Interviewer: The site on this Clostridiaceae pyruvate kinase sequence, possibly a single domain, features a phenylalanine in a loop, with a glycine and an isoleucine right after it. The binder is an antibody Fv, numbered sequentially along each chain.

The target: MSSIYIVDRIEGKYAVCETEKKEMVDIELTNIFGIVKEGKVILKREDGYYVDEEATIKRKDEIKKLMEGMWEE

The starting Fv: VH: EVQLEESGGGLVTPGGSLRLSCAASGYTYYYAVESWVRQTPEKRLEWVAFIYGNGAYTSYPDTVKGRFTISRDDAKNTLYLQMSSLQSEDTAMYYCTRVIKPDEYYWGRGTTLTVSS VL: QAVVTQESALTTSPGETVTLTCRSSTGAVGNDLPANWVQEKPDHLFTGLIGAHGIRVAGVPVRFSGSLIGGKAALTITGAQTEDEAIYFCALWYDDFQVFGGGTKLTVL

Co-folded model of the target and the binder:
Amino acid sequence: MSSIYIVDRIEGKYAVCETEKKEMVDIELTNIFGIVKEGKVILKREDGYYVDEEATIKRKDEIKKLMEGMWEE
Amino acid sequence: EVQLEESGGGLVTPGGSLRLSCAASGYTYYYAVESWVRQTPEKRLEWVAFIYGNGAYTSYPDTVKGRFTISRDDAKNTLYLQMSSLQSEDTAMYYCTRVIKPDEYYWGRGTTLTVSS
Amino acid sequence: QAVVTQESALTTSPGETVTLTCRSSTGAVGNDLPANWVQEKPDHLFTGLIGAHGIRVAGVPVRFSGSLIGGKAALTITGAQTEDEAIYFCALWYDDFQVFGGGTKLTVL
Repeated sequence: MSSIYIVDRIEGKYAVCETEKKEMVDIELTNIFGIVKEGKVILKREDGYYVDEEATIKRKDEIKKLMEGMWEE
Repeated sequence: EVQLEESGGGLVTPGGSLRLSCAASGYTYYYAVESWVRQTPEKRLEWVAFIYGNGAYTSYPDTVKGRFTISRDDAKNTLYLQMSSLQSEDTAMYYCTRVIKPDEYYWGRGTTLTVSS
Repeated sequence: QAVVTQESALTTSPGETVTLTCRSSTGAVGNDLPANWVQEKPDHLFTGLIGAHGIRVAGVPVRFSGSLIGGKAALTITGAQTEDEAIYFCALWYDDFQVFGGGTKLTVL
């Protein structure tokens, strides 16, 4: 059971999200607490889906570090 | 349905301080984006504070940074705006707002702050 | 420094379709700048209409719809009614700050 999702894009009334297992799923926007946009980390809880702002910031920092490393040989 | 009720507005002289409160009825929403927004006498809406990330993060525009502090009391389901060093340009109707989910976006009725000699 | 621009005023008639727009000075408004729409009626009554991504707030009449058109956020009222006479604000979310437009005064005659 996946507990973490990454928002890939918004289509209609859905957030199209990538799971921990690299599968794509659609989550209705009205089931997500917080302000959803591309790149947000979503945490699944017992009562719904939640934008995890701390995890989002951490993931953005990790991606920035990886991109910096790509330019070094 | 969530209802928001602001209180604590009034008349303050320049340099003064005041705390606004916003009581919410309903459930506690840990991941809501909670805001204070003001409408100036010129009828412009200006954001003045956010609290988000389950209370871990706050944000302010430069016009109020260092003078205004947003906070919340989860046990009372109440949002606060502590204001200090008030100036005439802070005169406005102050609203609390909550964005809980895309289909749940609430505004209170507002409380008036007048900063005048 | 972001500036959000709306029409200052629009006039329509009962039964007509009218579209209000919301433009960002920073570029096209897409899903990376979620837009909210709020209605102000007399005596400072503010009602949220569109939360984000065109999602209608629960209880708002279906004649109100939000969309993205030509790099702008748009609020469309399909079949305007006299009670829709109001001021309409949009707000754009720029990660850790929000900017409101100047508001559009809609007259329904």

How are mutations judged?

Designer: Every structure and every effect on binding here comes from computational prediction, with nothing measured.

Interviewer: The first design combines VH Y29E with VL D32E, H53P and D95R. VH Y29 rests on target F33, VL D32 and D95 bond to target K37, and VL H53 touches target I10, L29 and V36.

Designer: The modelled interaction gets much weaker, and no reliable pose emerges. Arginine facing a lysine may contribute, but the mutations can't be separated.

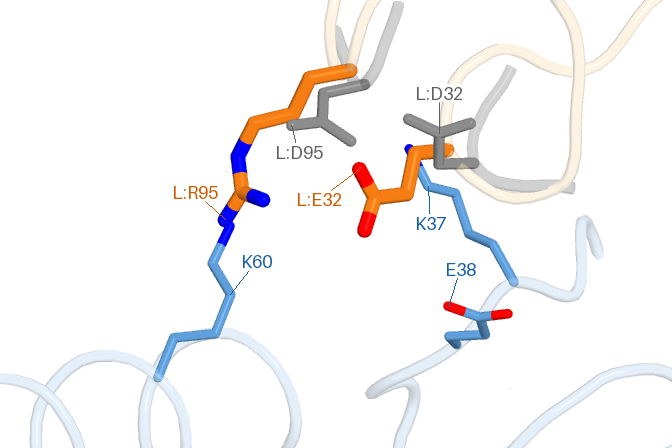
VL D95R and D32E on the earlier pose near target K37, E38 and K60, with old side chains gray, new ones orange and target residues blue. In every panel, a dashed line is a polar contact in that particular model; a bond that most other predictions lack is treated as absent in the text.

Interviewer: What about VL I55D? The isoleucine lies against target K13 and L29.

Designer: That is expected to reduce affinity sharply, leaving the Fv without a dependable placement. Aspartate probably can't replace the nonpolar contact with leucine, even with a lysine nearby.

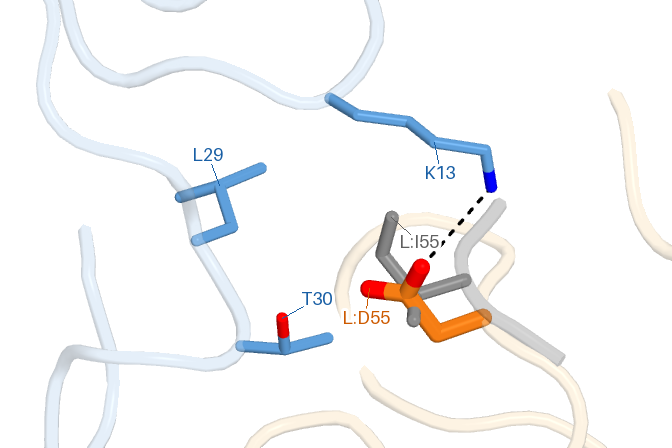
VL I55D with target K13, L29 and T30.

Interviewer: VH V33W changes a CDR-H1 valine that touches target I35.

Designer: It is expected to be a stronger binder and becomes the best design so far. Tryptophan keeps I35 and reaches target G34 and E53, so its broad ring seems to fill space valine leaves open.

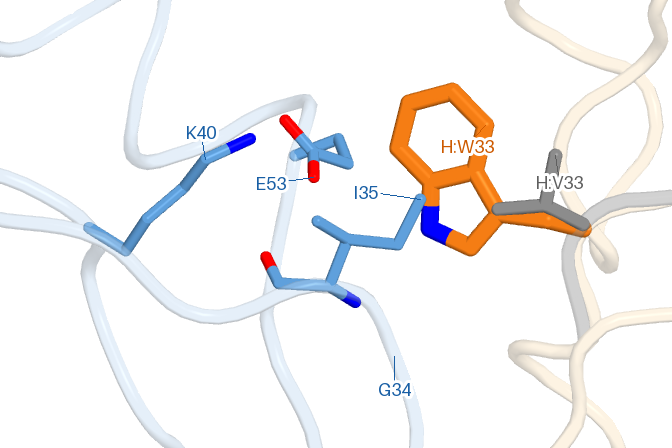
VH V33W with target G34, I35, K40 and E53.

Interviewer: And VL I55W on that background, where the isoleucine meets target L29 and T30?

Designer: The modelled interaction weakens greatly. The ring keeps both and adds target K13 and E28, but VH K101 loses target I32. The bulk may unsettle the neighboring loop, so extra contacts need not mean a better fit.

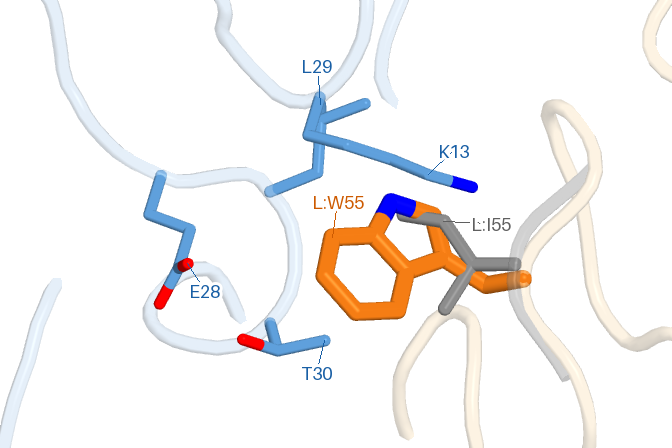
VL I55W with target K13, E28, L29 and T30.

Interviewer: VH P102I replaces a CDR-H3 proline sitting on target L29.

Designer: A much weaker binder is expected. Isoleucine touches target L29 and T30, while VH K101 and VL I55 lose T30 and VL P34 loses target I35. It may crowd out its neighbors.

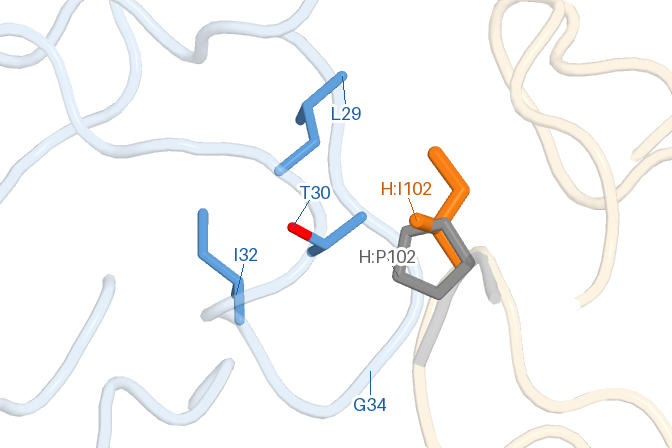
VH P102I with target L29, T30, I32 and G34.

Interviewer: Take VH Y30F and Y52D with VL N31P and I55A. VH Y30 has no regular partner and Y52 touches target E53. VL N31 hydrogen-bonds to target I10's backbone, and VL I55 meets target L29 and T30.

Designer: Together they are expected to reduce affinity greatly. The aspartate lands near the like-charged target D52, proline forfeits the hydrogen bond, and alanine loses its hold. Any of these could matter.

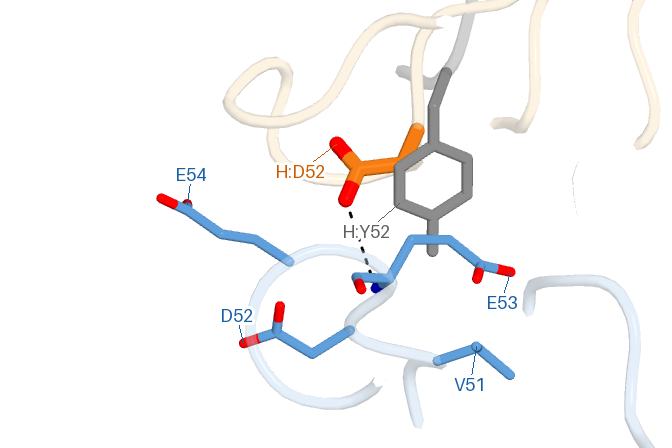
VH Y52D with target V51, D52, E53 and E54.

Interviewer: What does VH Y29E do alone, replacing the tyrosine on target F33?

Designer: The modelled interaction gets weaker. Glutamate finds no lasting contact, and a short acidic side chain is probably a poor cover for that aromatic ring.

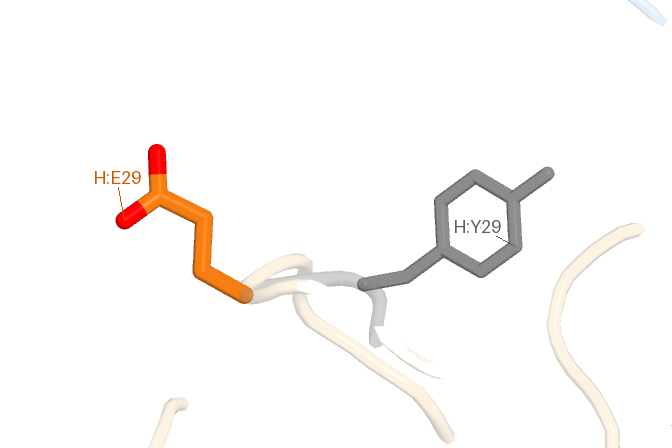
VH Y29E, with the old binder laid onto the new pose and no target residue close enough to draw.

Interviewer: VH Y31H alters the tyrosine lying against target Y50.

Designer: This is expected to enhance affinity, and it joins VH W33 in the best design so far. Histidine still meets Y50 and adds a hydrogen bond to target R45, which may explain the gain.

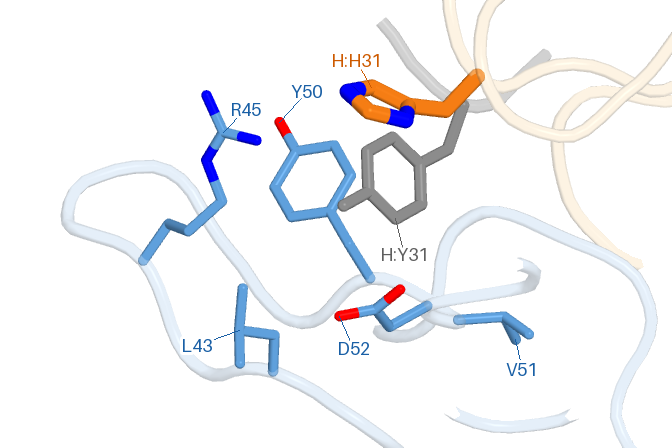
VH Y31H with target L43, R45, Y50, V51 and D52.

Interviewer: Consider VH Y27P, Y29F and G53E with VL G54L. VH Y27 has no stable contact and Y29 covers target F33. The VH glycine grazes target E53, and the VL glycine grazes target K13.

Designer: The combination is expected to be a weaker binder. Phenylalanine keeps F33, and leucine touches target G12 and K13. Glutamate gains backbone hydrogen bonds but sits near the acidic target D52 and E54, while VL H53 loses target I10 and L29. Repulsion or that lost packing could be responsible.

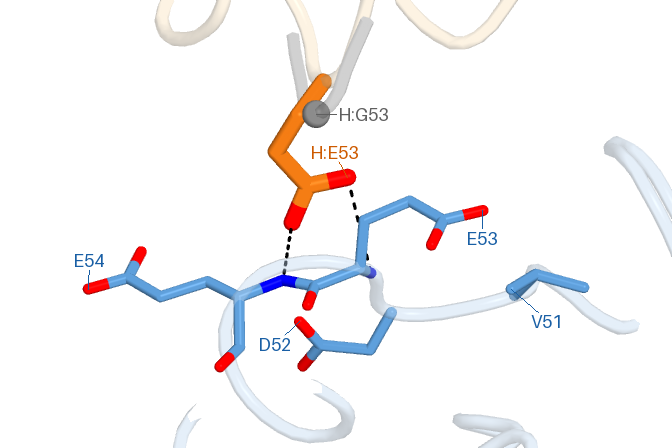
VH G53E with target V51, D52, E53 and E54.

Interviewer: How about VH H31Y, Y52V and G53P with VL D95Q? VH H31 engages target R45 and Y50, VH Y52 and G53 adjoin target E53, and VL D95 forms salt bridges with target K37 and K60.

Designer: The modelled interaction weakens. Tyrosine trades the R45 bond for one to target V51's backbone, valine keeps E53, and proline has no partner. Neutral glutamine gives up the salt bridges, a plausible cost that isn't isolated here.

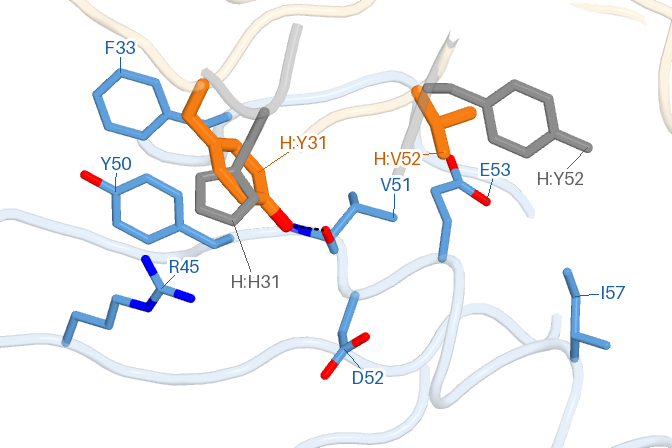
VH H31Y and Y52V with target F33, R45, Y50, V51, D52, E53 and I57.

Interviewer: Another design has VH H31W and Y52M with VL H53T and I55Y. The VH residues contact target R45, Y50 and E53, and the VL residues contact target I10, K13, L29 and V36.

Designer: It is expected to be a far weaker binder. With no trustworthy pose, the contacts can't explain it, though VL I55 has already proved sensitive in the models.

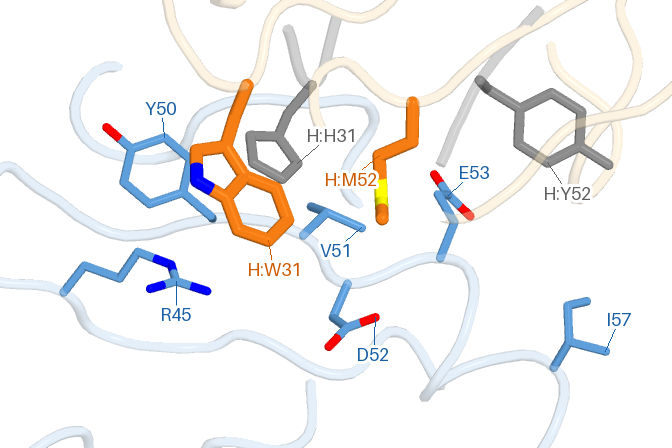
VH H31W and Y52M with target R45, Y50, V51, D52, E53 and I57.

Interviewer: And VL H53R alone? The histidine nestles against target I10 and L29 and hydrogen-bonds to target V36's backbone.

Designer: The modelled interaction gets much weaker, and the pose becomes uncertain. A long, charged arginine probably can't reproduce a compact ring's blend of nonpolar packing and hydrogen bonding.

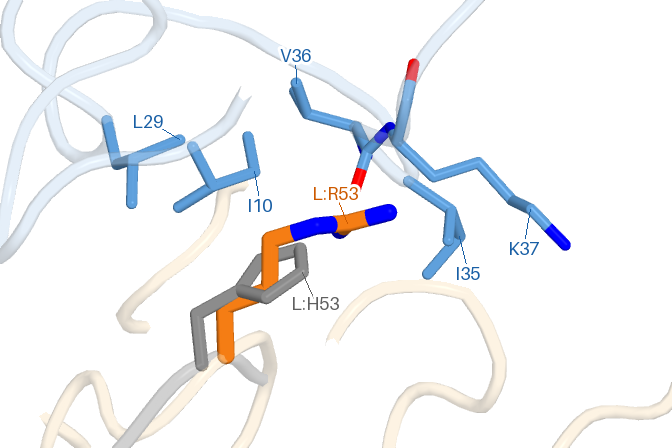
VL H53R on the earlier pose, with target I10, L29, I35, V36 and K37.

Interviewer: VL D95G removes the CDR-L3 aspartate paired with target K37 and K60.

Designer: That is expected to reduce affinity substantially. Glycine only brushes K37. The lost charge pairing is the likely cause, and added loop flexibility may contribute.

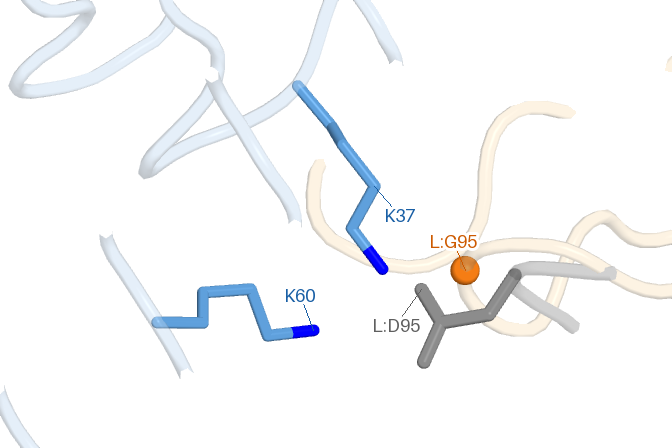
VL D95G with target K37 and K60.

Interviewer: Now VH Y29K, Y30S, A56R and P102V. VH Y29 touches target F33 and VH P102 touches target L29, while the other two have no consistent contact.

Designer: The modelled interaction gets stronger, and all four carry into the best design so far. Lysine keeps F33 and forms a salt bridge with target D47, and arginine pairs with target E54. Valine keeps L29, and serine stays uninvolved. Complementary charge is an appealing explanation, but no single mutation can take the credit.

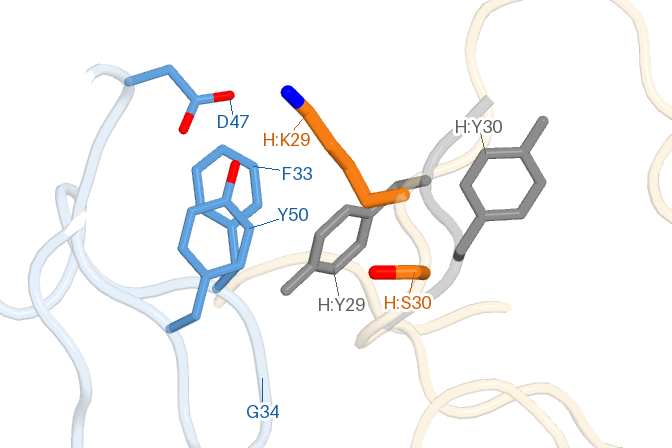
VH Y29K and Y30S with target F33, G34, D47 and Y50.

Interviewer: What about VH W33V, E34M, G53H and R56G? VH W33 lies on target I35 and hydrogen-bonds to target E53, which VH G53 skims. VH R56 pairs with target E54, and VH E34 has no partner.

Designer: A weaker binder is expected. Valine hardly reaches I35, histidine only brushes target R45 and V51, and methionine finds nothing. The E54 salt bridge goes, as does VH K29's with target D47. Losing the tryptophan probably contributes, given its earlier effect alone.

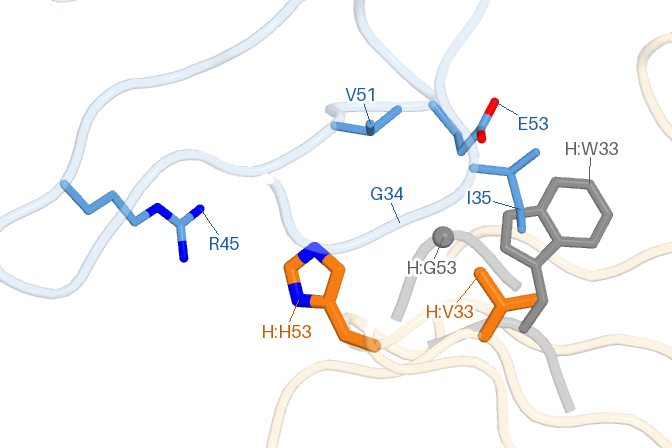
VH W33V and G53H with target G34, I35, R45, V51 and E53.

Interviewer: VH H31F changes a histidine that in this background just rests on target Y50.

Designer: Predicted affinity is essentially unchanged, so histidine stays. Phenylalanine touches target R45, Y50 and V51. With the R45 hydrogen bond already absent, either ring seems to serve.

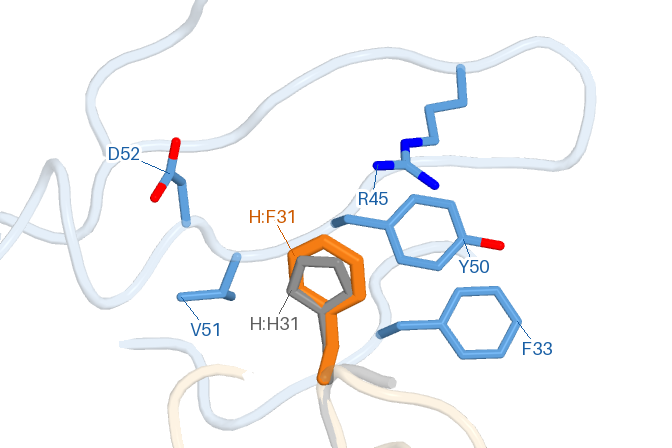
VH H31F with target F33, R45, Y50, V51 and D52.

Interviewer: And VH D103S, where the aspartate touches target T30?

Designer: The modelled interaction stays about level, and aspartate is kept. Serine scarcely meets T30, VH K101 loses it, and VH K29 loses target F33. The contacts don't explain why this costs so little.

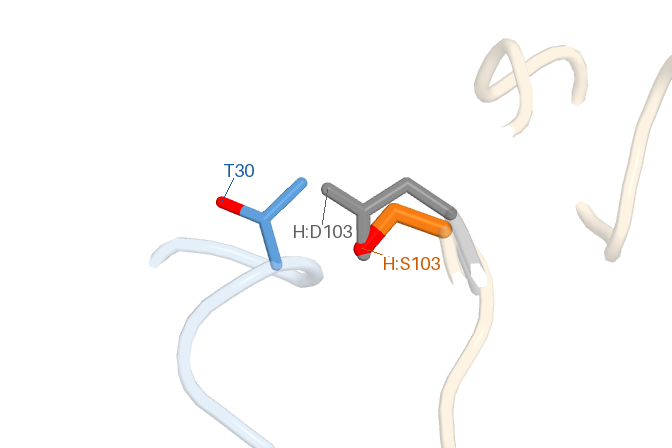
VH D103S with target T30.

Interviewer: Take VH G53L, R56T and V99L with VL N31F. In that order, the old residues graze target E53, pair with target E54, touch target I35 and hydrogen-bond to target I10's backbone.

Designer: They are expected to reduce affinity greatly. VH L99 keeps I35, VL F31 keeps I10, and VH L53 brushes target R45 and V51. The salt bridge and the I10 hydrogen bond vanish, however, and VH Y57 loses E54. Nonpolar bulk apparently doesn't compensate.

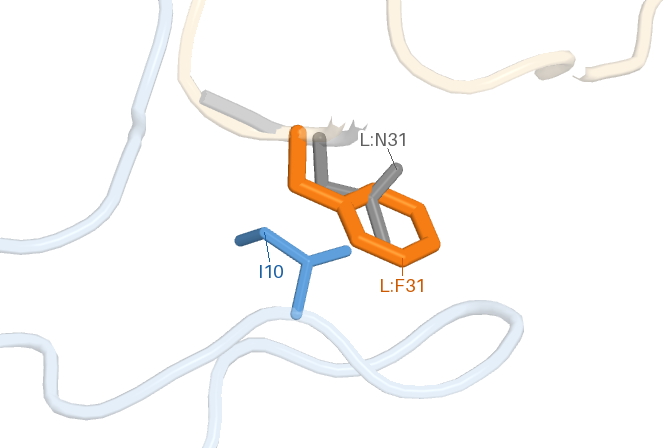
VL N31F with target I10.

Interviewer: Which design comes out best overall?

Designer: The one with VH Y29K, Y30S, Y31H, V33W, A56R and P102V and an unchanged VL. It is expected to be a much stronger binder than the start, with a confidently modelled interface.

Its sequence: VH: EVQLEESGGGLVTPGGSLRLSCAASGYTKSHAWESWVRQTPEKRLEWVAFIYGNGRYTSYPDTVKGRFTISRDDAKNTLYLQMSSLQSEDTAMYYCTRVIKVDEYYWGRGTTLTVSS VL: QAVVTQESALTTSPGETVTLTCRSSTGAVGNDLPANWVQEKPDHLFTGLIGAHGIRVAGVPVRFSGSLIGGKAALTITGAQTEDEAIYFCALWYDDFQVFGGGTKLTVL

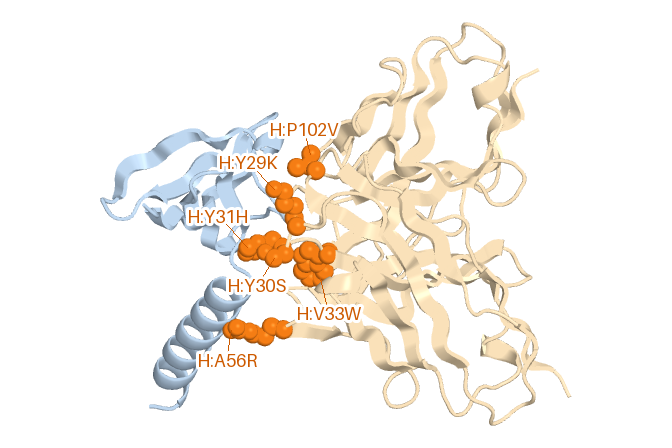
The final complex, with the target pale blue, the binder pale orange and side chains that differ from the start as orange spheres.

Interviewer: So what does this target want from a binder?

Designer: The predictions favor covering its loop from F33 to I35. Tryptophan at VH 33 spans target I35 and E53, supported by VH V99, VL W93 and a backbone hydrogen bond from VH I100 to target G34. Beside target Y50, they favor histidine or phenylalanine at VH 31.

Around target L29, they favor a close fit: histidine at VL 53, isoleucine at VL 55, and proline or valine at VH 102. At the edges they favor opposite charges, most clearly VL D95 against target K37 and K60. VH K29 against target D47 and VH R56 against target E54 have support only as part of a group.

They argue against acid at VH 29 or VL 55, tryptophan at VL 55, arginine at VL 53, isoleucine at VH 102 and removing the charge at VL 95. More tentatively, they disfavor acids facing target D52 to E54.